Interviewer: The starting design is an 86-residue minibinder against a bacterial DUF6924 domain-containing protein.

The target is: MKKLPKTDNSLVLRSDFSDDSAWESICAAIREPVGEFRAFVDCINDSDYEGLTIEQLIAIAPKGSDHSFVFIVDRTALTHVEHPILVVDLYDEPGRTFRVIPREMWSVENNLSIANMEYCEFAVSVDQDGIFRGFPQS

The binder is: MRYFRYFQAAKFLMQRLAGHPDPEIRALIRYFKENREEFKNNLEAFYAFLVVLYEFMKRNPDHGLTKFYLKALERLISRIERILER

This is the structural model for those sequences.
């Protein structure tokens, strides 16, 4: 596995290459603005990451690297009707995961990348199926 | 170790502010980018820079997403202060 790209944006890594059309559609959905906000991501379509496991990811992105988390578009993200994207912690609890729907990607990306919120604040706010669909209305 | 997390966060924050309408804010962002290695390796210099940036941003609170970024910067400063007090 090659090292993660050096970038000033958060990373979306493609790990399943079975459906190019779904990949492109997910990346477009991720980039779509939500009001004043948008996710600041690079969508990495590099077959060197095909089949990337969490263990392999931690090995190439150890604690103290340029990213405290990454997004992964795997088979579940490509095939599930809501396209839930995997969010992997690389800092506080390396290897911890939850999923996020594309419409909420901006919230996770914006808040985690600038340390406005911590990974666990999102990870504990997921629905019963492990998918973050936004914070509860009060 | 937490210092490197907050330095990462600062890098992303500076990128989001690079287009800020205030030329003094833009100048501070350029200064950070030009001196990233010093700020990466010198916690006190990093802290002092963040405080200066915060004070400049407070003077222009009505810019677009300024409230969101100002809150994030305040939290970052607070976290660095806890490290310095240890």
């Amino acid at each position: 596995m090659k090292k993660l790209p050096k970038t000033d944006n958060s990373l979306v890594l493609r790990s399943d290459f079975s459906d190019d059309s779904a990949w492109e559609s997910i990346c477009a959905a991720i980039r779509e603005p939500v009001g004043e906000f948008r996710a600041f991501v690079d969508c990495i379509n590099d077959s060197d990451y095909e089949g990337l496991t969490i263990e392999q990811l931690i090995a190439i992105a150890p604690k103290g690297s340029d990213h405290s988390f990454v997004f992964i578009v795997d088979r579940t993200a490509l095939t599930h009707v809501e396209h839930p994207i995997l969010v992997v912690d690389l800092y506080d609890e390396p290897g911890r995961t939850f999923r996020v729907i594309p419409r909420e990607m901006w919230s996770v990306e914006n808040n985690l990348s600038i340390a406005n919120m911590e990974y666990c604040e999102f990870a504990v706010s997921v629905d019963q199926d492990g998918i973050f669909r936004g914070f509860p209305q009060s | 170790m937490r210092y490197f997390r907050y330095f990462q966060a600062a890098k992303f924050l500076m990128q989001r502010l690079a287009g800020h309408p205030d030329p003094e804010i833009r100048a501070l962002i350029r200064y950070f980018k030009e001196n990233r290695e010093e700020f990466k390796n010198n916690l006190e210099a990093f802290y002092a820079f963040l405080v200066v940036l915060y004070e400049f941003m407070k003077r222009n609170p009505d810019h677009g997403l300024t409230k969101f970024y100002l809150k994030a910067l305040e939290r970052l400063i607070s976290r660095i202060e806890r490290i310095l007090e240890r």

How does it sit?

Designer: Its helices 1 and 4 meet around target Ile114 and Ala115. Helix 1 also reaches the target's acidic Asp8, Asp66 and Glu109, while helix 4 lies against target Phe37 and Asn116. These structures and all binding changes are computed by a model, not measured.

Interviewer: Does predicted binding survive the first step, F12L?

Designer: Yes, about unchanged, so the start remains the reference, our best design so far. In helix 1, leucine keeps the ring's contacts with target Asp8 and Ser113 but loses Asn9, suggesting the ring is dispensable.

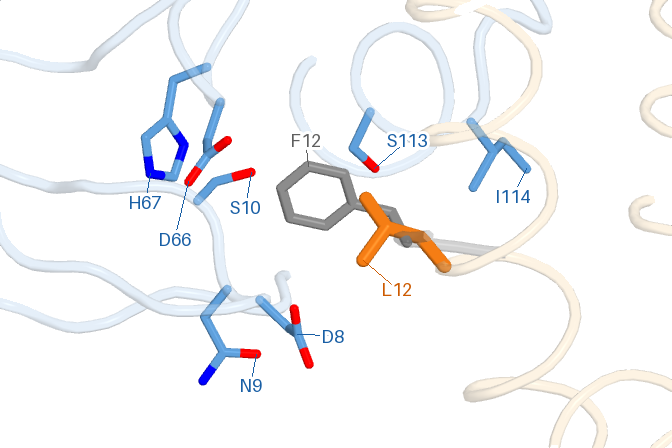
F12L near target Asp8, Asn9 and Ser113, with the old side chain gray, the new orange and target residues blue. Only one of the repeated predictions is pictured each time, with dashes for its possible hydrogen bonds; the description keeps to bonds found in a majority of the models.

Interviewer: If Q8R+K71E were built, would it beat the reference?

Designer: Probably not; it is predicted to fall short. Arg8 in helix 1 adds a salt bridge to target Asp66 and hydrogen bonds to Thr7 and His67, while position 71 in helix 4 still only grazes target Asn116. These contacts don't explain the drop.

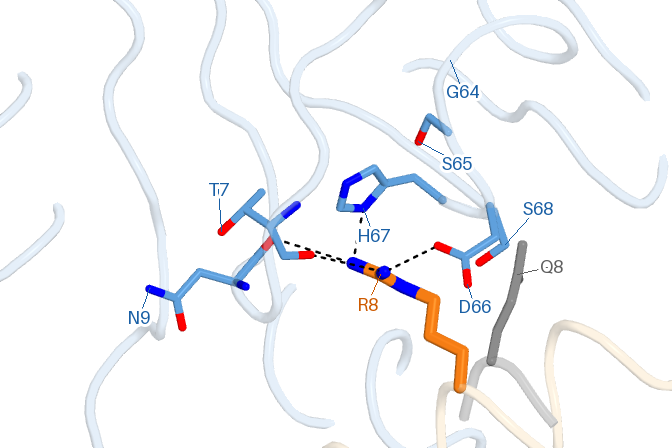
Q8R near target Thr7, Asp66 and His67.

Interviewer: Does F12N+R75K improve affinity?

Designer: Yes, predicted affinity improves, making this the reference. Asn12 trades broader aromatic packing for a hydrogen bond to target Ser113's backbone, which may suit this polar patch. Lys75 in helix 4 keeps arginine's bond to target Asn116's backbone and adds packing there. Either substitution could be responsible.

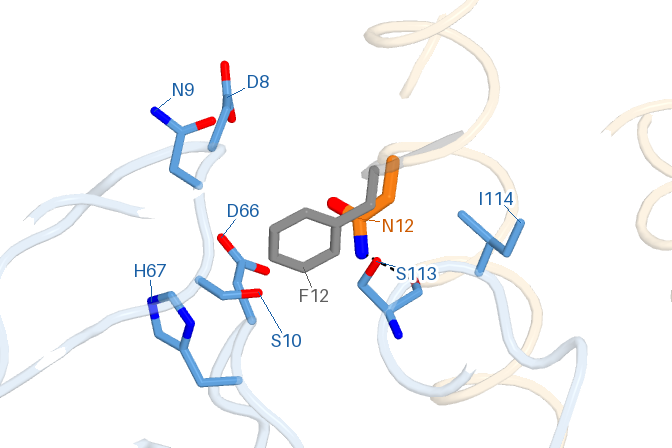
F12N near target Asp8, Asn9 and Ser113.

Interviewer: Does binding survive Q8N+R16K?

Designer: Yes, and it improves in the model, so both carry forward. The shorter Asn8 largely withdraws from target Asp66. Lys16, also in helix 1, keeps arginine's contacts with target Phe40, Glu109 and Ser113 and adds Asn110 and Ile114. Lysine may fit better while preserving the charge, though its effect isn't isolated.

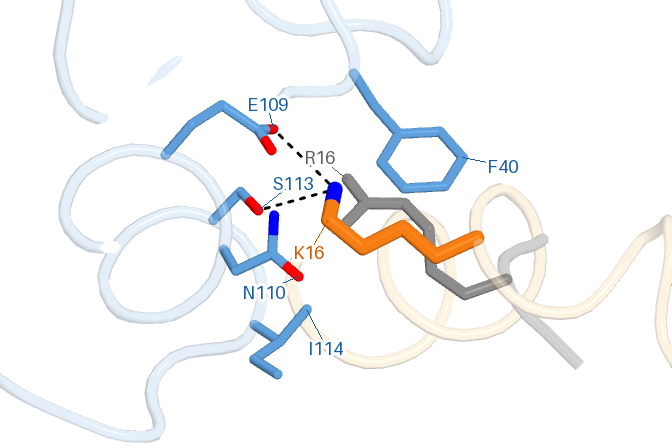
R16K near target Phe40, Glu109 and Ile114.

Interviewer: Would A72S+K75E outdo the reference?

Designer: Probably not; weaker binding is expected. In helix 4, Ser72 keeps target Ile114 but loses Asn116, and Glu75 gives up lysine's hydrogen bonds to that same asparagine. Letting go of it plausibly explains the cost.

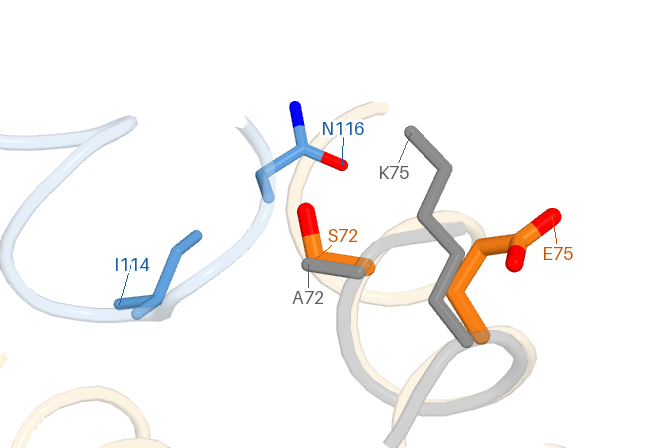
A72S+K75E near target Ile114 and Asn116.

Interviewer: Tell me whether R5E+R36Y raises affinity.

Designer: No, computed affinity drops. Glu5 in helix 1 holds target Tyr91 but loses Ser68, Leu112 and Ala115. Tyr36 in helix 2 loses arginine's salt bridge to target Asp8. Both remove positive charge, probably unhelpful against this acidic surface.

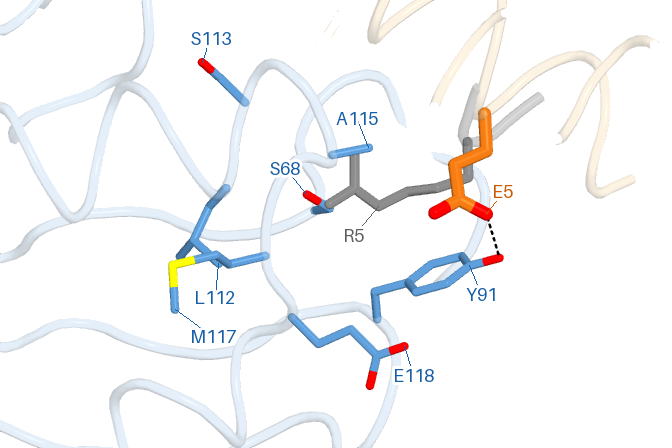
R5E near target Tyr91, Leu112 and Ala115.

Interviewer: Does binding hold up with A9S+Q15Y?

Designer: Yes, it is predicted to stay level, and the reference stands. In helix 1, Ser9 keeps target Ile114 but loses Ala115. Tyr15 still rests against target Asp8, without glutamine's hydrogen bond to Asn9. Together these losses seem tolerable.

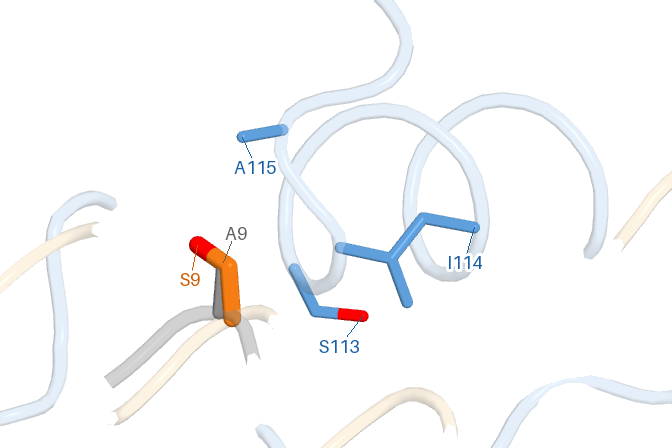
A9S near target Ile114 and Ala115.

Interviewer: Would an R36A+L76K variant bind better?

Designer: Probably not; it falls far short in the prediction. Ala36 cannot pair with target Asp8. In helix 4, where leucine only brushed the target, Lys76 bonds to target Ile114's backbone but brings a charge beside a hydrophobic side chain. Either change could be costly.

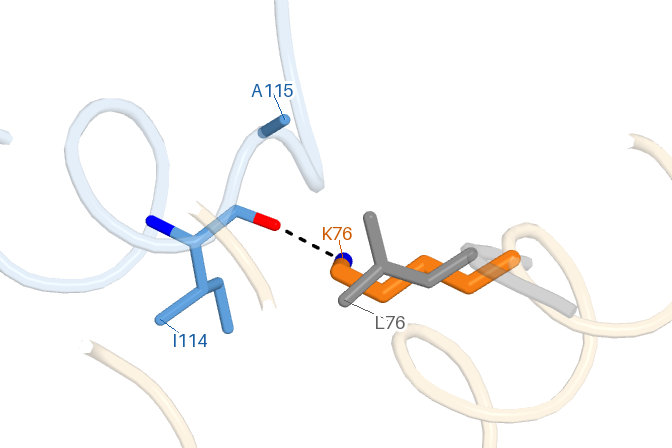
L76K near target Ile114 and Ala115.

Interviewer: Does L76I improve affinity?

Designer: Yes, modelled affinity rises, and this becomes the reference. Leucine skims target Ile114 and Ala115, and the equally hydrophobic isoleucine skims only Ile114, so the contacts leave the gain unexplained.

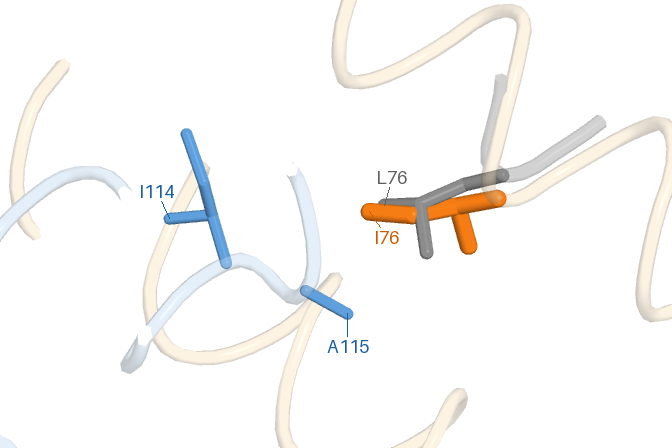
L76I near target Ile114 and Ala115.

Interviewer: Does binding come through Q15H+L65A intact?

Designer: Yes, and it is predicted to strengthen, giving a new reference. His15, like glutamine, touches target Asp8 and hydrogen-bonds to Asn9. Ala65, in a binder loop, keeps target Phe37 but releases Glu36. Neither gains a contact, so the cause is unclear.

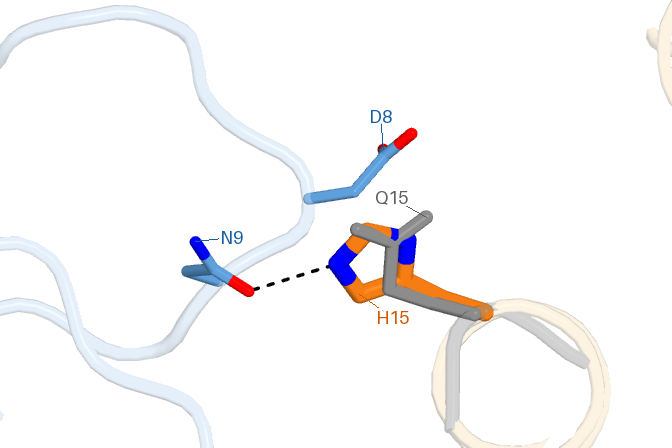
Q15H near target Asp8 and Asn9.

Interviewer: If built, would R36D+F68L beat that?

Designer: Probably not; predicted binding is weaker. Asp36 forfeits the salt bridge to target Asp8. In helix 4, Phe68 spans target Phe37, Asn110, Asn111 and Ile114, whereas leucine reaches only Phe37 and Asn116. The broad ring may cover this surface better.

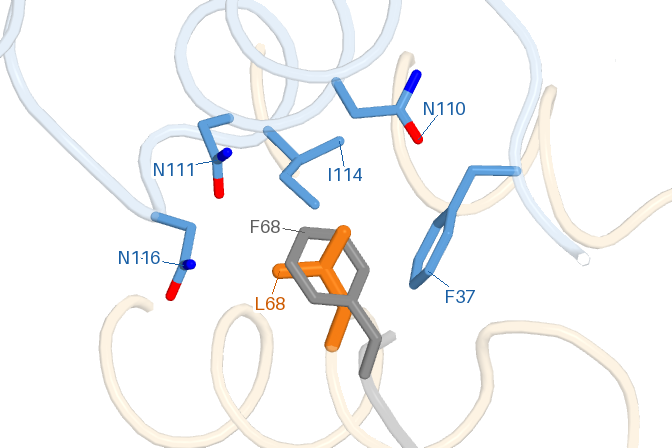
F68L near target Phe37, Ile114 and Asn116.

Interviewer: Is affinity higher with G64V+F68A?

Designer: No, it drops in the model. Binder loop position 64 loses its faint touch on target Glu36, and Ala68 keeps none of the ring's contacts. That again suggests Phe68 matters, although neither step changes it alone.

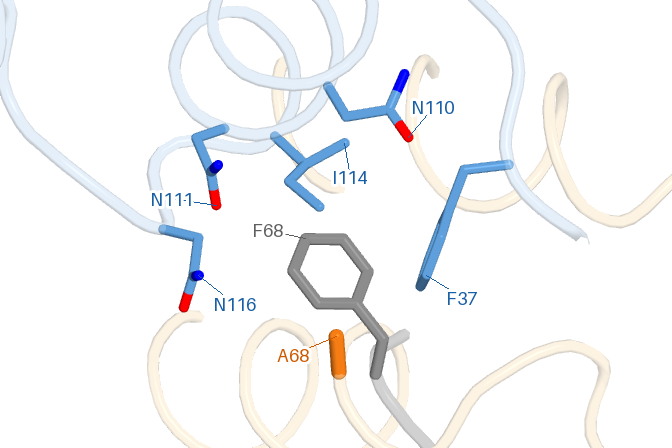
F68A near target Phe37, Asn110 and Ile114.

Interviewer: Does binding survive A9V+K16G?

Designer: No, predicted binding weakens sharply. Val9 retains target Ile114 and Ala115, but Gly16 loses lysine's packing, its salt bridge to target Glu109 and its bond to Ser113. Binder Arg5, Tyr6 and Leu13 also lose contacts, so valine's bulk may contribute.

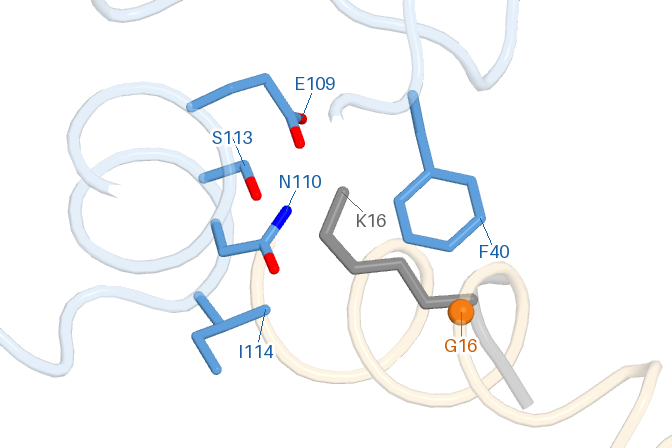
K16G near target Phe40, Glu109 and Ser113.

Interviewer: Would A9Y alone beat the reference?

Designer: Probably not; it is expected to bind less well. Tyrosine adds contact with target Ser113, but binder Arg5 and Tyr6 come off target Ala115. A large side chain here seems to displace its neighbours.

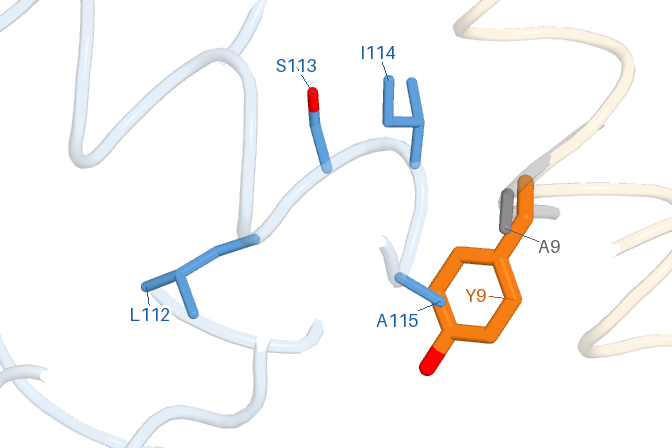
A9Y near target Ser113, Ile114 and Ala115.

Interviewer: Does K33R increase affinity?

Designer: No, computed affinity is steady, and the reference stays. This helix 2 substitution preserves the charge, and neither side chain makes lasting contact with the target.

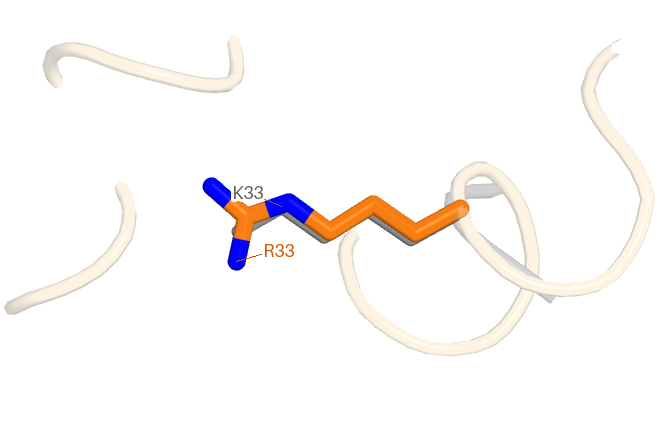
K33R, with no target residue close enough to draw.

Interviewer: Does binding withstand K16E+I76L?

Designer: No, it weakens greatly in the prediction. Glu16 still meets target Phe40 and Ser113, but faces Glu109 with a like charge, probably turning attraction into repulsion. Leu76 also reverses an earlier gain, so both may contribute.

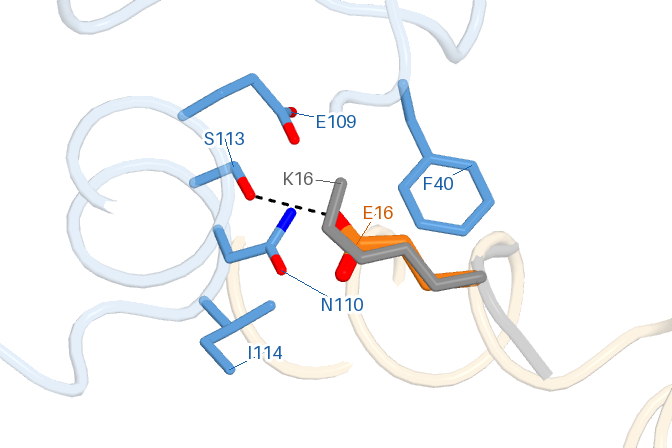
K16E near target Phe40, Glu109 and Ser113.

Interviewer: Would L13Q bind better than the reference?

Designer: Probably not; modelled binding falls. Glutamine in helix 1 still touches target Ile114, but a polar amide is presumably a poorer partner for it than leucine. Binder Tyr6 also loses target Ala115.

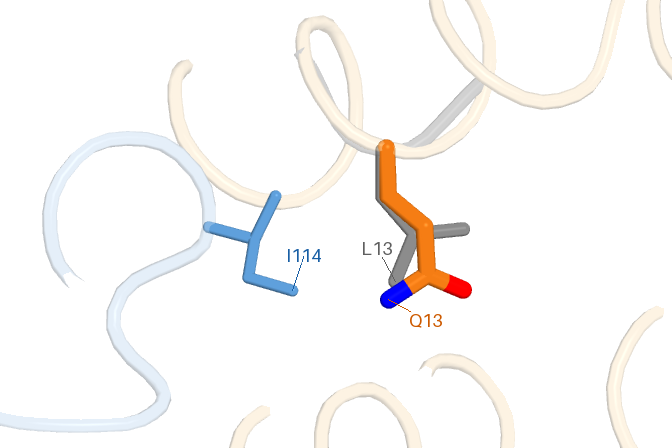
L13Q near target Ile114.

Interviewer: Which design is best overall?

Designer: The one carrying Q8N+F12N+Q15H+R16K+L65A+R75K+L76I. It is predicted to bind far better than the start, with a confidently modelled interface.

Its sequence is: MRYFRYFNAAKNLMHKLAGHPDPEIRALIRYFKENREEFKNNLEAFYAFLVVLYEFMKRNPDHGATKFYLKALEKIISRIERILER

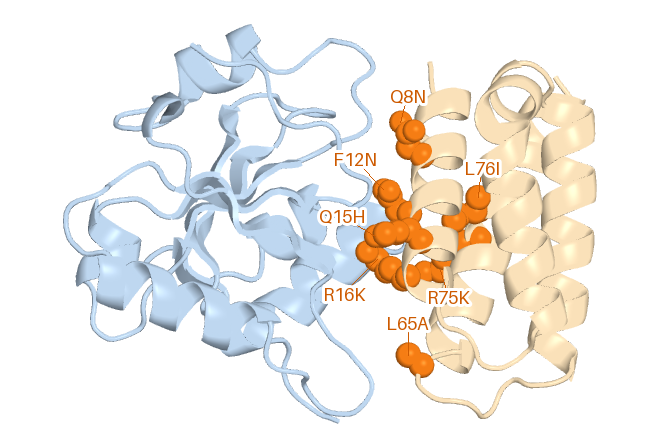
The final complex, with the target pale blue, the binder pale orange and side chains that differ from the start as orange spheres.

Interviewer: What does this target want from a binder?

Designer: The predictions favor hydrophobic cover around target Ile114, from binder Leu13, aromatic Phe68 and Tyr69, and small residues at 9 and 72, with isoleucine preferred nearby at 76. Around that core, they favor positive side chains: Lys16 for target Glu109, Arg36 for target Asp8, and Arg5 lying against target Tyr91 and Ala115. Hydrogen bonds run from binder Asn12, His15 and Lys75 to target Ser113, Asn9 and Asn116, respectively.

They disfavor a bulky ring at binder position 9 and a polar amide at 13. With less certainty, because those substitutions come in pairs, they also argue against acids at 5, 16, 36 or 75, glycine at 16, lysine at 76, and losing the ring at 68.